The starting design was a 66-residue minibinder directed at a YncE family protein from an unclassified Mesorhizobium. Its structures and all binding outcomes below came from computation, not measurement.

Target, possibly one domain of the protein: GHLSPVTTGALPRVYVPNRSSNSVSVIDSVTLKEVDRFNVGSKPQHVVPSWDLKTLWVANNGTGKNGSLTPIDPMTAKPGEQVPVDDPYNLYFMPDGSAAIVVDEAMQQLDFRDPHSMALKSSLPTPTCPGINHADFSVDGSYAIFTCEYGDGGLAKIDLKNQKVL

Starting binder: MRRRRERFEVEDADGDEFELFVFLEDGNVILVLVEPDGSERTLRLDTDADDEDYSVFVNARDEVED

Predicted complex (target, then binder):
Amino acid sequence: GHLSPVTTGALPRVYVPNRSSNSVSVIDSVTLKEVDRFNVGSKPQHVVPSWDLKTLWVANNGTGKNGSLTPIDPMTAKPGEQVPVDDPYNLYFMPDGSAAIVVDEAMQQLDFRDPHSMALKSSLPTPTCPGINHADFSVDGSYAIFTCEYGDGGLAKIDLKNQKVL
Amino acid sequence: MRRRRERFEVEDADGDEFELFVFLEDGNVILVLVEPDGSERTLRLDTDADDEDYSVFVNARDEVED
Repeated sequence: GHLSPVTTGALPRVYVPNRSSNSVSVIDSVTLKEVDRFNVGSKPQHVVPSWDLKTLWVANNGTGKNGSLTPIDPMTAKPGEQVPVDDPYNLYFMPDGSAAIVVDEAMQQLDFRDPHSMALKSSLPTPTCPGINHADFSVDGSYAIFTCEYGDGGLAKIDLKNQKVL
Repeated sequence: MRRRRERFEVEDADGDEFELFVFLEDGNVILVLVEPDGSERTLRLDTDADDEDYSVFVNARDEVED
């Protein structure tokens, strides 16, 4: 993965998920000192900025059914209320902010969610892409290419406008 | 797995510019800060990272043209 873009007006911090301790370390990027550490959900693995860079989201993959997303306000470097989300293996945002996309590995599907509340809007099953995990988005956001880790491997092209596997 | 190196430009309160590098190594996150005089400082965090399925977020300027 890649690390992250700059968020305007936010504190100069590095946010480091601690997978085994279910926490995020907050490091001052100039002093390299840990200035805070707070609990999040189970097995945090990613810290992903929203499309508008106003919220950071920690994807807590969990152990089975206890996944969640934890918001962080980059202006204060403090966490907000967790949102239960099944198996958030990866999290992406549509470039235009119309949805968040959660890769639900356990169900082999893509969940399209409200990008602020994370409420489920729709789901797209991906049975022809076993182990769907990582994506690259087209520049205009009309499609994405996902890797399929299991089976014979391969790629899946997803029509994001119509929410269809191509 | 393969070490991953990403480079960021960060500033202190006086506007002095530092370079920050982020690596994954053997379940650790390694932060290396290069000060304006060229000296380096390193922080190693034992995060149980998986370099295929793990990311940090760096809030810093990433418009370095190198």

The binder's strands laid Leu31, Leu33, Leu43 and Leu45 over a hydrophobic patch formed by target Val14, Val16, Ile27, Val30 and Leu32. A long binder loop then ran past target Arg19 and His46 and alongside target Tyr15, making backbone hydrogen bonds on the way. Each candidate changed binder residues in the best design so far, called the parent.

## Candidate 1

Leu45→His/Glu52→Gln/Phe57→Glu replaced a leucine on target Val16 and Ile27, an acid near target Glu149, and a ring against target Tyr15, Val47, Pro49 and Leu56. With these changes, the binder was predicted to rank far below the parent. No reliable pose emerged, plausibly because polar groups suited neither hydrophobic site.

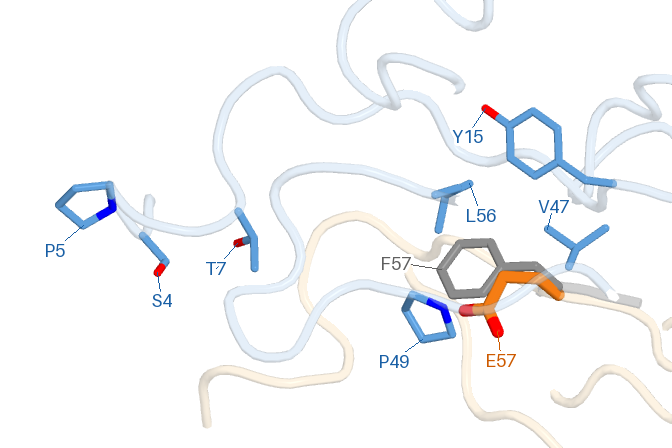
Phe57→Glu near target Tyr15, Val47, Pro49 and Leu56, with the old side chain gray, the new one orange and target residues blue. Only one of the repeated predictions is pictured each time, with dashes for its possible hydrogen bonds; the description keeps to bonds found in a majority of the models.

## Candidate 2

In Arg4→Tyr/Asp46→Ala/Thr47→Asp, only the threonine had made substantial contact, with target Val16, Asn18 and the Arg19 backbone. The result was a much poorer predicted binder. Asp47 hydrogen-bonded to target Ser20 while binder Asp48 lost that bond, suggesting that the new acid disturbed its neighbor.

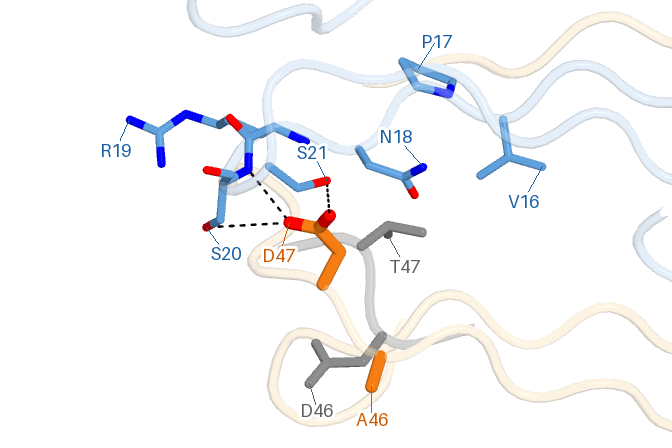
Thr47→Asp and Asp46→Ala beside target Asn18, Arg19 and Ser20.

## Candidate 3

Asp53→Asn/Phe57→Tyr/Glu63→Gln altered an acid bonded to target Gln45 and His46, the ring beside target Tyr15, and a residue without a lasting partner. Predicted affinity improved, and this became the parent. Tyr57 kept the ring's contacts, Asn53 bonded to the target Tyr89 backbone instead of Gln45, and Gln63 grazed target Leu3. Binder Ser55 added a bond to target His46, so the loop may have fitted better, though no single change could be credited.

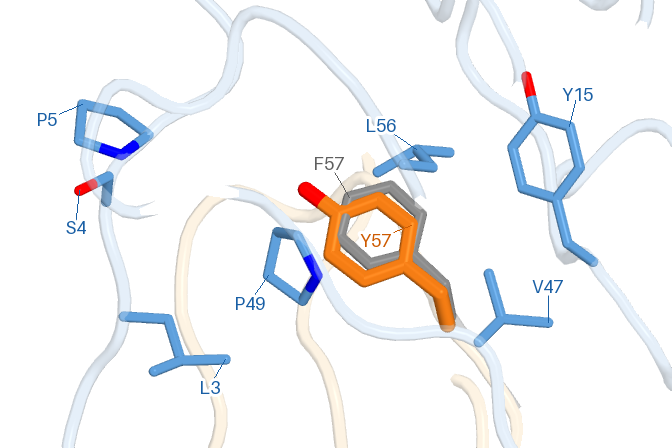
Phe57→Tyr among target Tyr15, Val47, Pro49 and Leu56.

## Candidate 4

Phe18→Leu/Leu45→Phe/Glu52→Arg changed residues resting on target Val30, on Val16 and Ile27, and lightly on His134, respectively. The model ranked this binder far below the parent. The pose shifted, and none of the new side chains held a contact. Phenylalanine may have been too bulky for position 45.

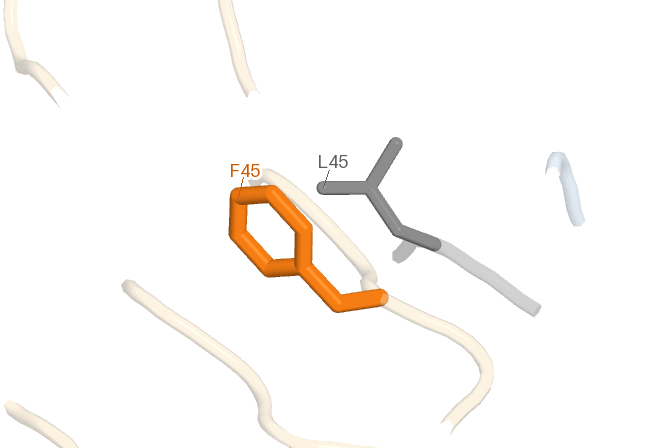
Leu45→Phe, with the old binder laid onto the new pose and no target residue close enough to draw.

## Candidate 5

Asp12→Tyr/Leu33→Phe/Leu43→Met replaced residues that together covered target Ile27, Val30 and Leu32. This gave a much poorer predicted binder. In a shifted pose, Tyr12 lost contact, Phe33 met target Ser29 and Leu32, and Met43 reached on to target Lys33 and Glu34. Added bulk may have pushed the sheet off target Val30.

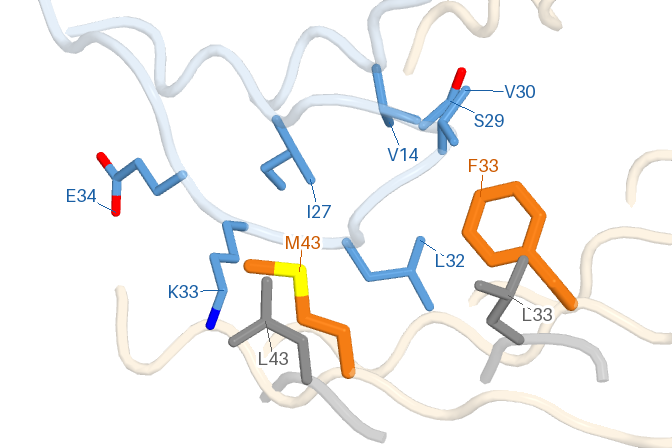
Leu43→Met and Leu33→Phe near target Ile27, Ser29, Val30 and Leu32.

## Candidate 6

Leu45→Gly/Asp46→Glu/Asp62→Glu removed the side chain on target Val16 and Ile27 and lengthened acids near target Asn18 and His2. Predicted affinity fell sharply, and the binder could not be placed reliably. Glycine was the likeliest cause, since it offers little packing and tends to destabilize strands.

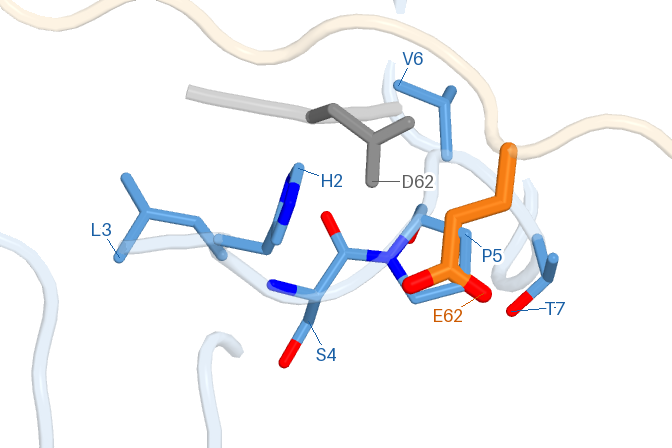
Asp62→Glu near target His2 and Leu3, with the variant laid onto the parent's pose.

## Candidate 7

Leu20→Phe/Tyr54→Ile/Tyr57→Leu changed a leucine grazing target Val14 and Leu32, a tyrosine on target Pro17 and Gln45, and the tyrosine beside target Tyr15. The binder's computed rank fell far below the parent's. No trustworthy pose remained, perhaps because branched side chains could not replace the loop's flat rings.

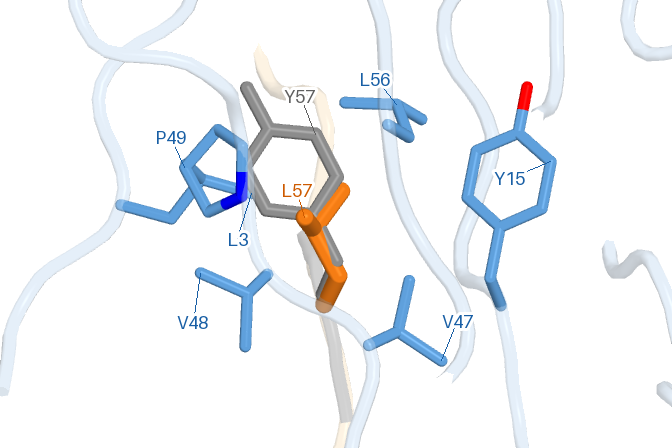
Tyr57→Leu near target Tyr15, Val47, Pro49 and Leu56.

## Candidate 8

Arg41→Glu/Val56→Gln/Gln63→Asn replaced an arginine bonded to the backbone of target Val30 and Thr31, a valine on target Val16, and a glutamine brushing target Leu3. The prediction was a far poorer binder, with no settled pose. Glutamate cannot donate arginine's hydrogen bonds, and glutamine is a polar substitute for valine, so either could have contributed.

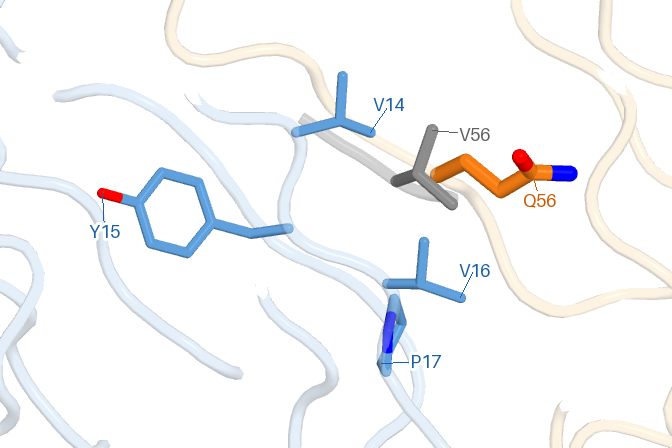
Val56→Gln beside target Val14, Tyr15 and Val16.

## Candidate 9

Val58→Gln/Asp62→Gln/Gln63→Ser changed residues touching target Val14, His2 and, faintly, Leu3. Predicted affinity weakened, though less severely than in the earlier losses. Gln58 stayed on target Val14 and bonded to target Ser29, but positions 62 and 63 disengaged, and binder Asn59 lost its bond to target Ala10. The new bond apparently did not repay the losses.

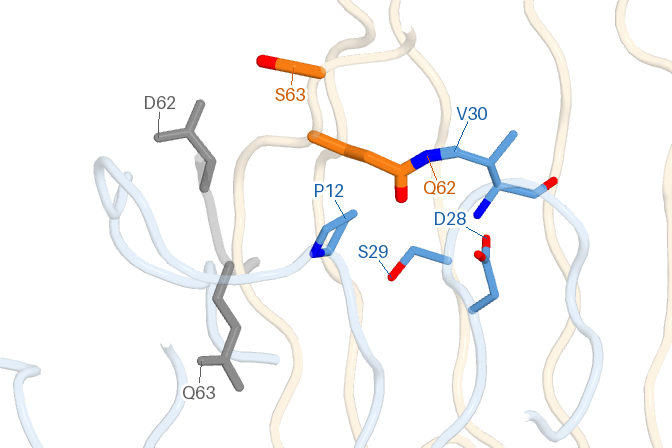
Asp62→Gln and Gln63→Ser with target Pro12, Asp28, Ser29 and Val30, the old binder laid onto the new pose.

## Candidate 10

Asp48→Glu/Ser55→Asn/Ala60→Phe altered the salt-bridge partner of target Arg19, a serine bonded to target Gln45 and His46, and an unengaged alanine. With these changes, the binder was expected to rank far below the parent. Asn55 added a bond to target Val47 and Phe60 reached target Ser29, but Glu48 lost both the salt bridge and a bond to target Ser20. Side-chain length therefore seemed to matter there, even with charge preserved.

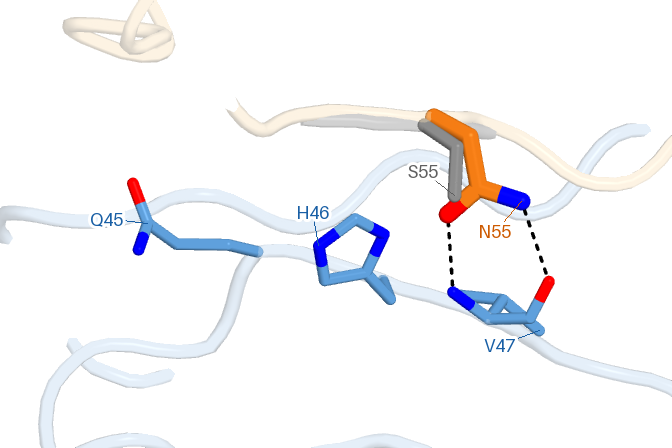
Ser55→Asn beside target Gln45, His46 and Val47.

## Candidate 11

Leu31→Phe/Thr47→Glu/Val58→Ala changed two residues on target Val14 and the threonine paired with the target Arg19 backbone. This made a much poorer predicted binder. Phe31 and Ala58 still met target Val14, but Glu47 lost the backbone pairing and binder Asp48 lost its salt bridge, suggesting a displaced loop.

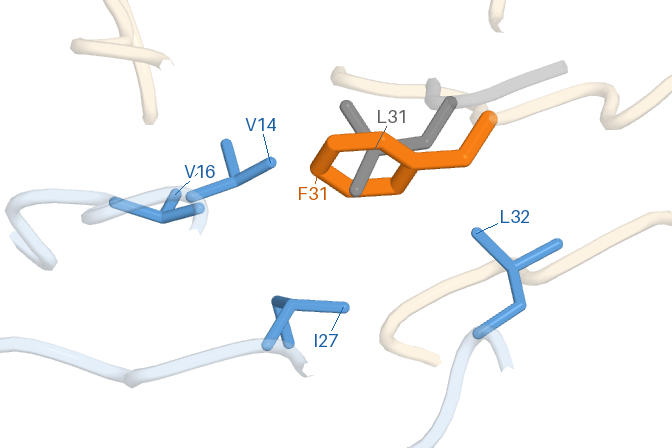
Leu31→Phe among target Val14, Val16, Ile27 and Leu32.

## Candidate 12

Phe18→Trp/Thr47→Gln/Gln63→Met replaced the ring on target Val30, the threonine at target Asn18 and Arg19, and the glutamine near target Leu3. Computed affinity dropped steeply. Trp18 only skimmed its partner and Met63 had none. Gln47 bonded to target Asn18 but gave up the backbone pairing, again hinting that long side chains fitted poorly there.

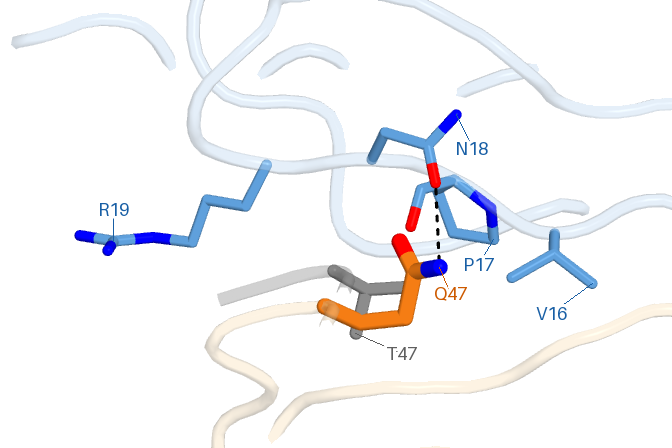
Thr47→Gln beside target Val16, Asn18 and Arg19.

## Candidate 13

Val10→Ile/Phe18→Glu/Thr47→Ser changed two residues on target Val30 and the threonine at target Asn18 and Arg19. The binder was predicted to rank alongside the parent, which was retained. Ser47 kept the backbone pairing and bonded to target Asn18. Much of the packing on target Val30 disappeared, so that edge of the patch appeared forgiving.

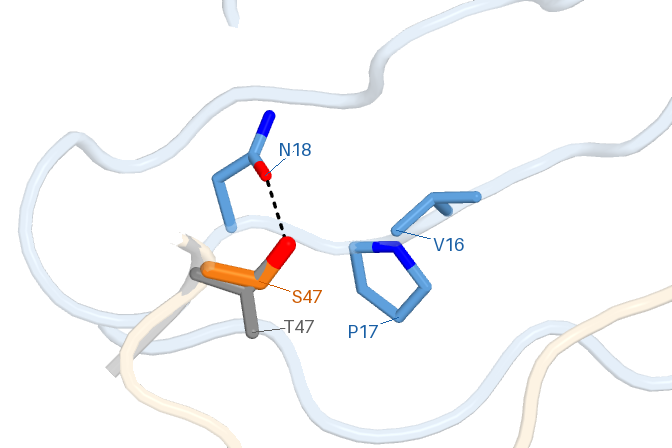
Thr47→Ser beside target Val16, Pro17 and Asn18.

## Candidate 14

Phe18→Met/Tyr54→Phe/Ser55→Pro altered the ring on target Val30 and removed hydroxyls bonded to target Pro17 and His46. The modelled outcome was a far poorer binder. Met18 kept its contact, but Phe54 only grazed target His46, and Pro55 paired with the backbone of target Val47 instead of Gln45. Proline lacks a backbone NH, which, together with the missing hydroxyls, may have let the loop slip.

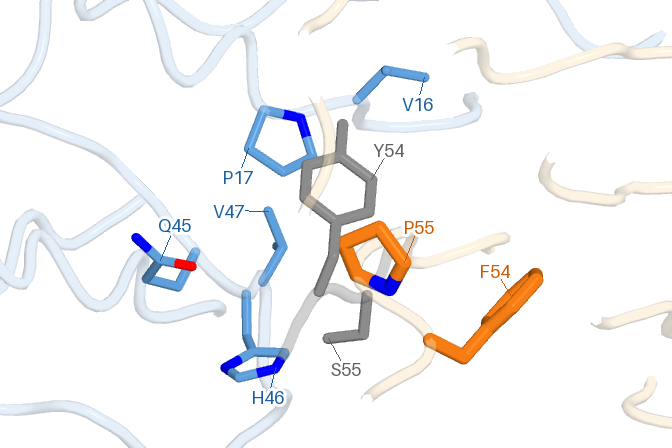
Ser55→Pro and Tyr54→Phe near target Pro17, Gln45, His46 and Val47.

## Candidate 15

Asn53→Asp/Arg61→Lys/Asp62→Glu changed the asparagine bonded to target His46 and Tyr89, plus residues near target Leu3 and His2. Predicted affinity was essentially unchanged, and the parent stayed. Asp53 traded the target Tyr89 bond for one to Gln45, perhaps an even exchange, while Lys61 and Glu62 brushed the target's N-terminal stretch.

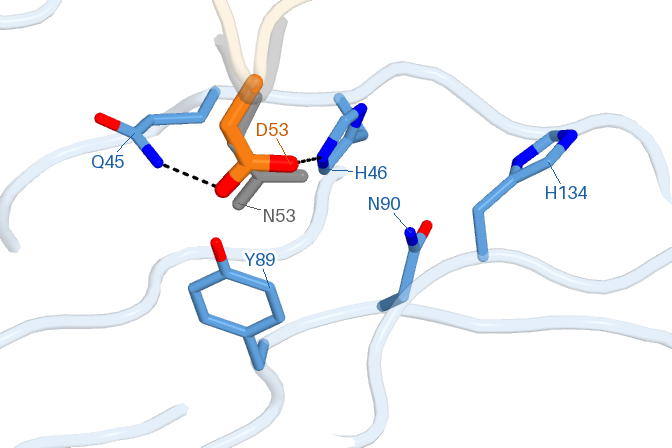
Asn53→Asp near target Gln45, His46 and Tyr89.

## Candidate 16

Leu33→Thr/Thr47→Ala/Asn53→Asp changed residues at target Val30 and Leu32, at Asn18 and Arg19, and at His46 and Tyr89, respectively. The model placed this binder level with the parent, which it did not replace. Thr33 still touched target Leu32, Asp53 bonded to target Gln45 and His46, and Ala47 kept the backbone pairing. Position 47 thus seemed to need its backbone bond more than a hydroxyl.

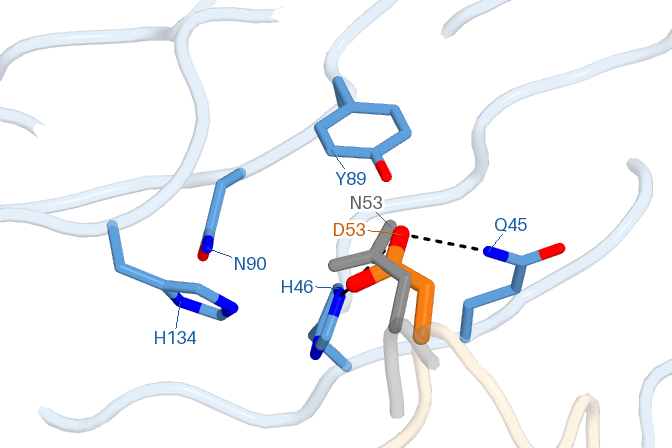
Asn53→Asp with target Gln45, His46, Tyr89 and Asn90.

## Candidate 17

Asn53→Asp/Arg61→Lys/Val64→Leu replaced the partner of target His46 and Tyr89 and two residues skimming target Leu3 and His2. Predicted binding was on par with the parent's, and nothing was carried forward. Asp53 still lay against target Tyr89, Lys61 grazed target Ser4 and Val6, and Leu64 found no lasting partner. Position 53 again appeared to accept either acid or amide.

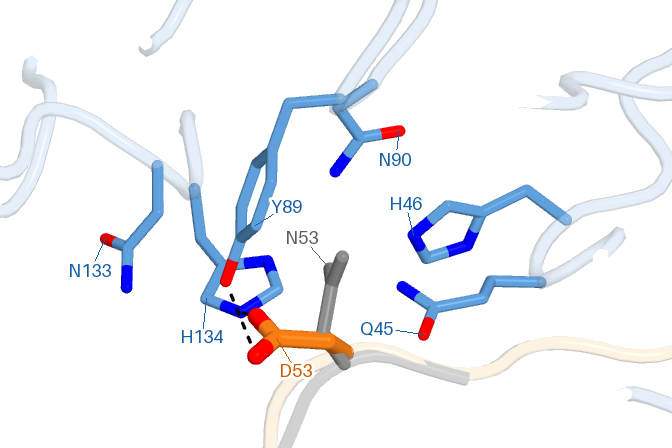
Asn53→Asp with target Gln45, His46, Tyr89 and His134.

## Candidate 18

In Glu6→Gly/Phe21→Ser/Val64→Leu, the first two residues had no persistent target contact, and the valine only brushed target His2. Predicted affinity improved, making this the parent. None of the new residues engaged the target, although the backbone of binder Asn53 gained a bond to target Gln45. The contacts did not explain how these changes helped.

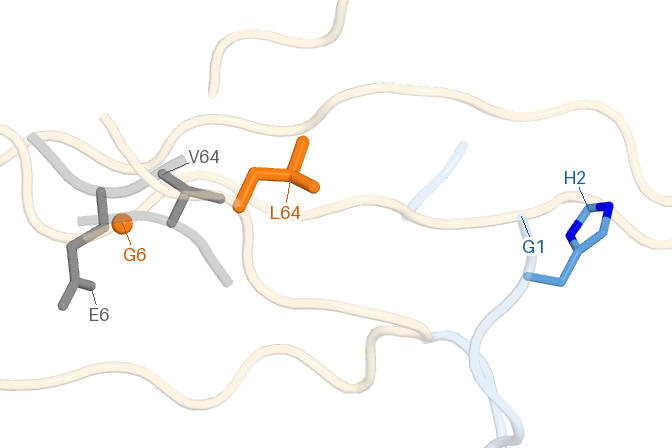
Val64→Leu and Glu6→Gly with target Gly1 and His2.

## Candidate 19

Thr47→Gln/Asn53→Met/Tyr57→Ile changed loop residues bonded to target Arg19, to Gln45, His46 and Tyr89, and to Tyr15, respectively. The binder was predicted to rank far below the parent and had no dependable pose. A long residue at 47 and a missing ring at 57 both echoed earlier losses, and methionine probably could not replace asparagine's hydrogen bonds.

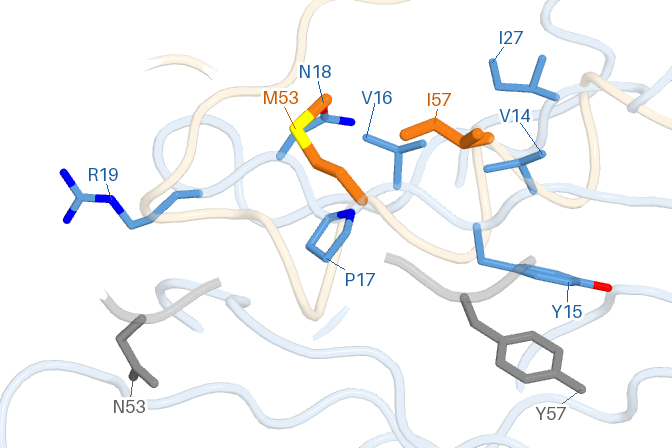
Tyr57→Ile and Asn53→Met with target Tyr15, Val16 and Pro17, the variant laid onto the parent's pose.

## The resulting design

Candidate 18 was the best overall, predicted to bind far better than the start. It carried Asp53→Asn/Phe57→Tyr/Glu63→Gln together with Glu6→Gly/Phe21→Ser/Val64→Leu.

Final binder: MRRRRGRFEVEDADGDEFELSVFLEDGNVILVLVEPDGSERTLRLDTDADDENYSVYVNARDQLED

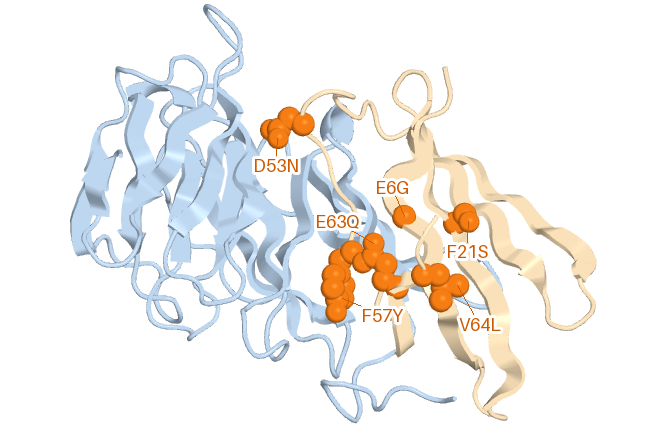
The final complex, with the target pale blue, the binder pale orange and side chains that differ from the start as orange spheres.

The predictions favored a binder with medium-sized aliphatic residues, Val29, Leu31, Leu43, Leu45, Val56 and Val58, over the target's hydrophobic patch, and Arg41 bonding to the backbone at its edge. In the binder's loop, they favored a small uncharged residue at 47, Asp48 opposite target Arg19, asparagine or aspartate at 53, hydrogen bonds from Tyr54, Ser55 and Asn59, and an aromatic ring at 57.

They disfavored candidates that enlarged the sheet's leucines, replaced Leu45, put long or acidic residues at 47, lengthened Asp48, placed proline at 55 or removed the loop's rings. Because changes always came in groups, each of these preferences remains an inference.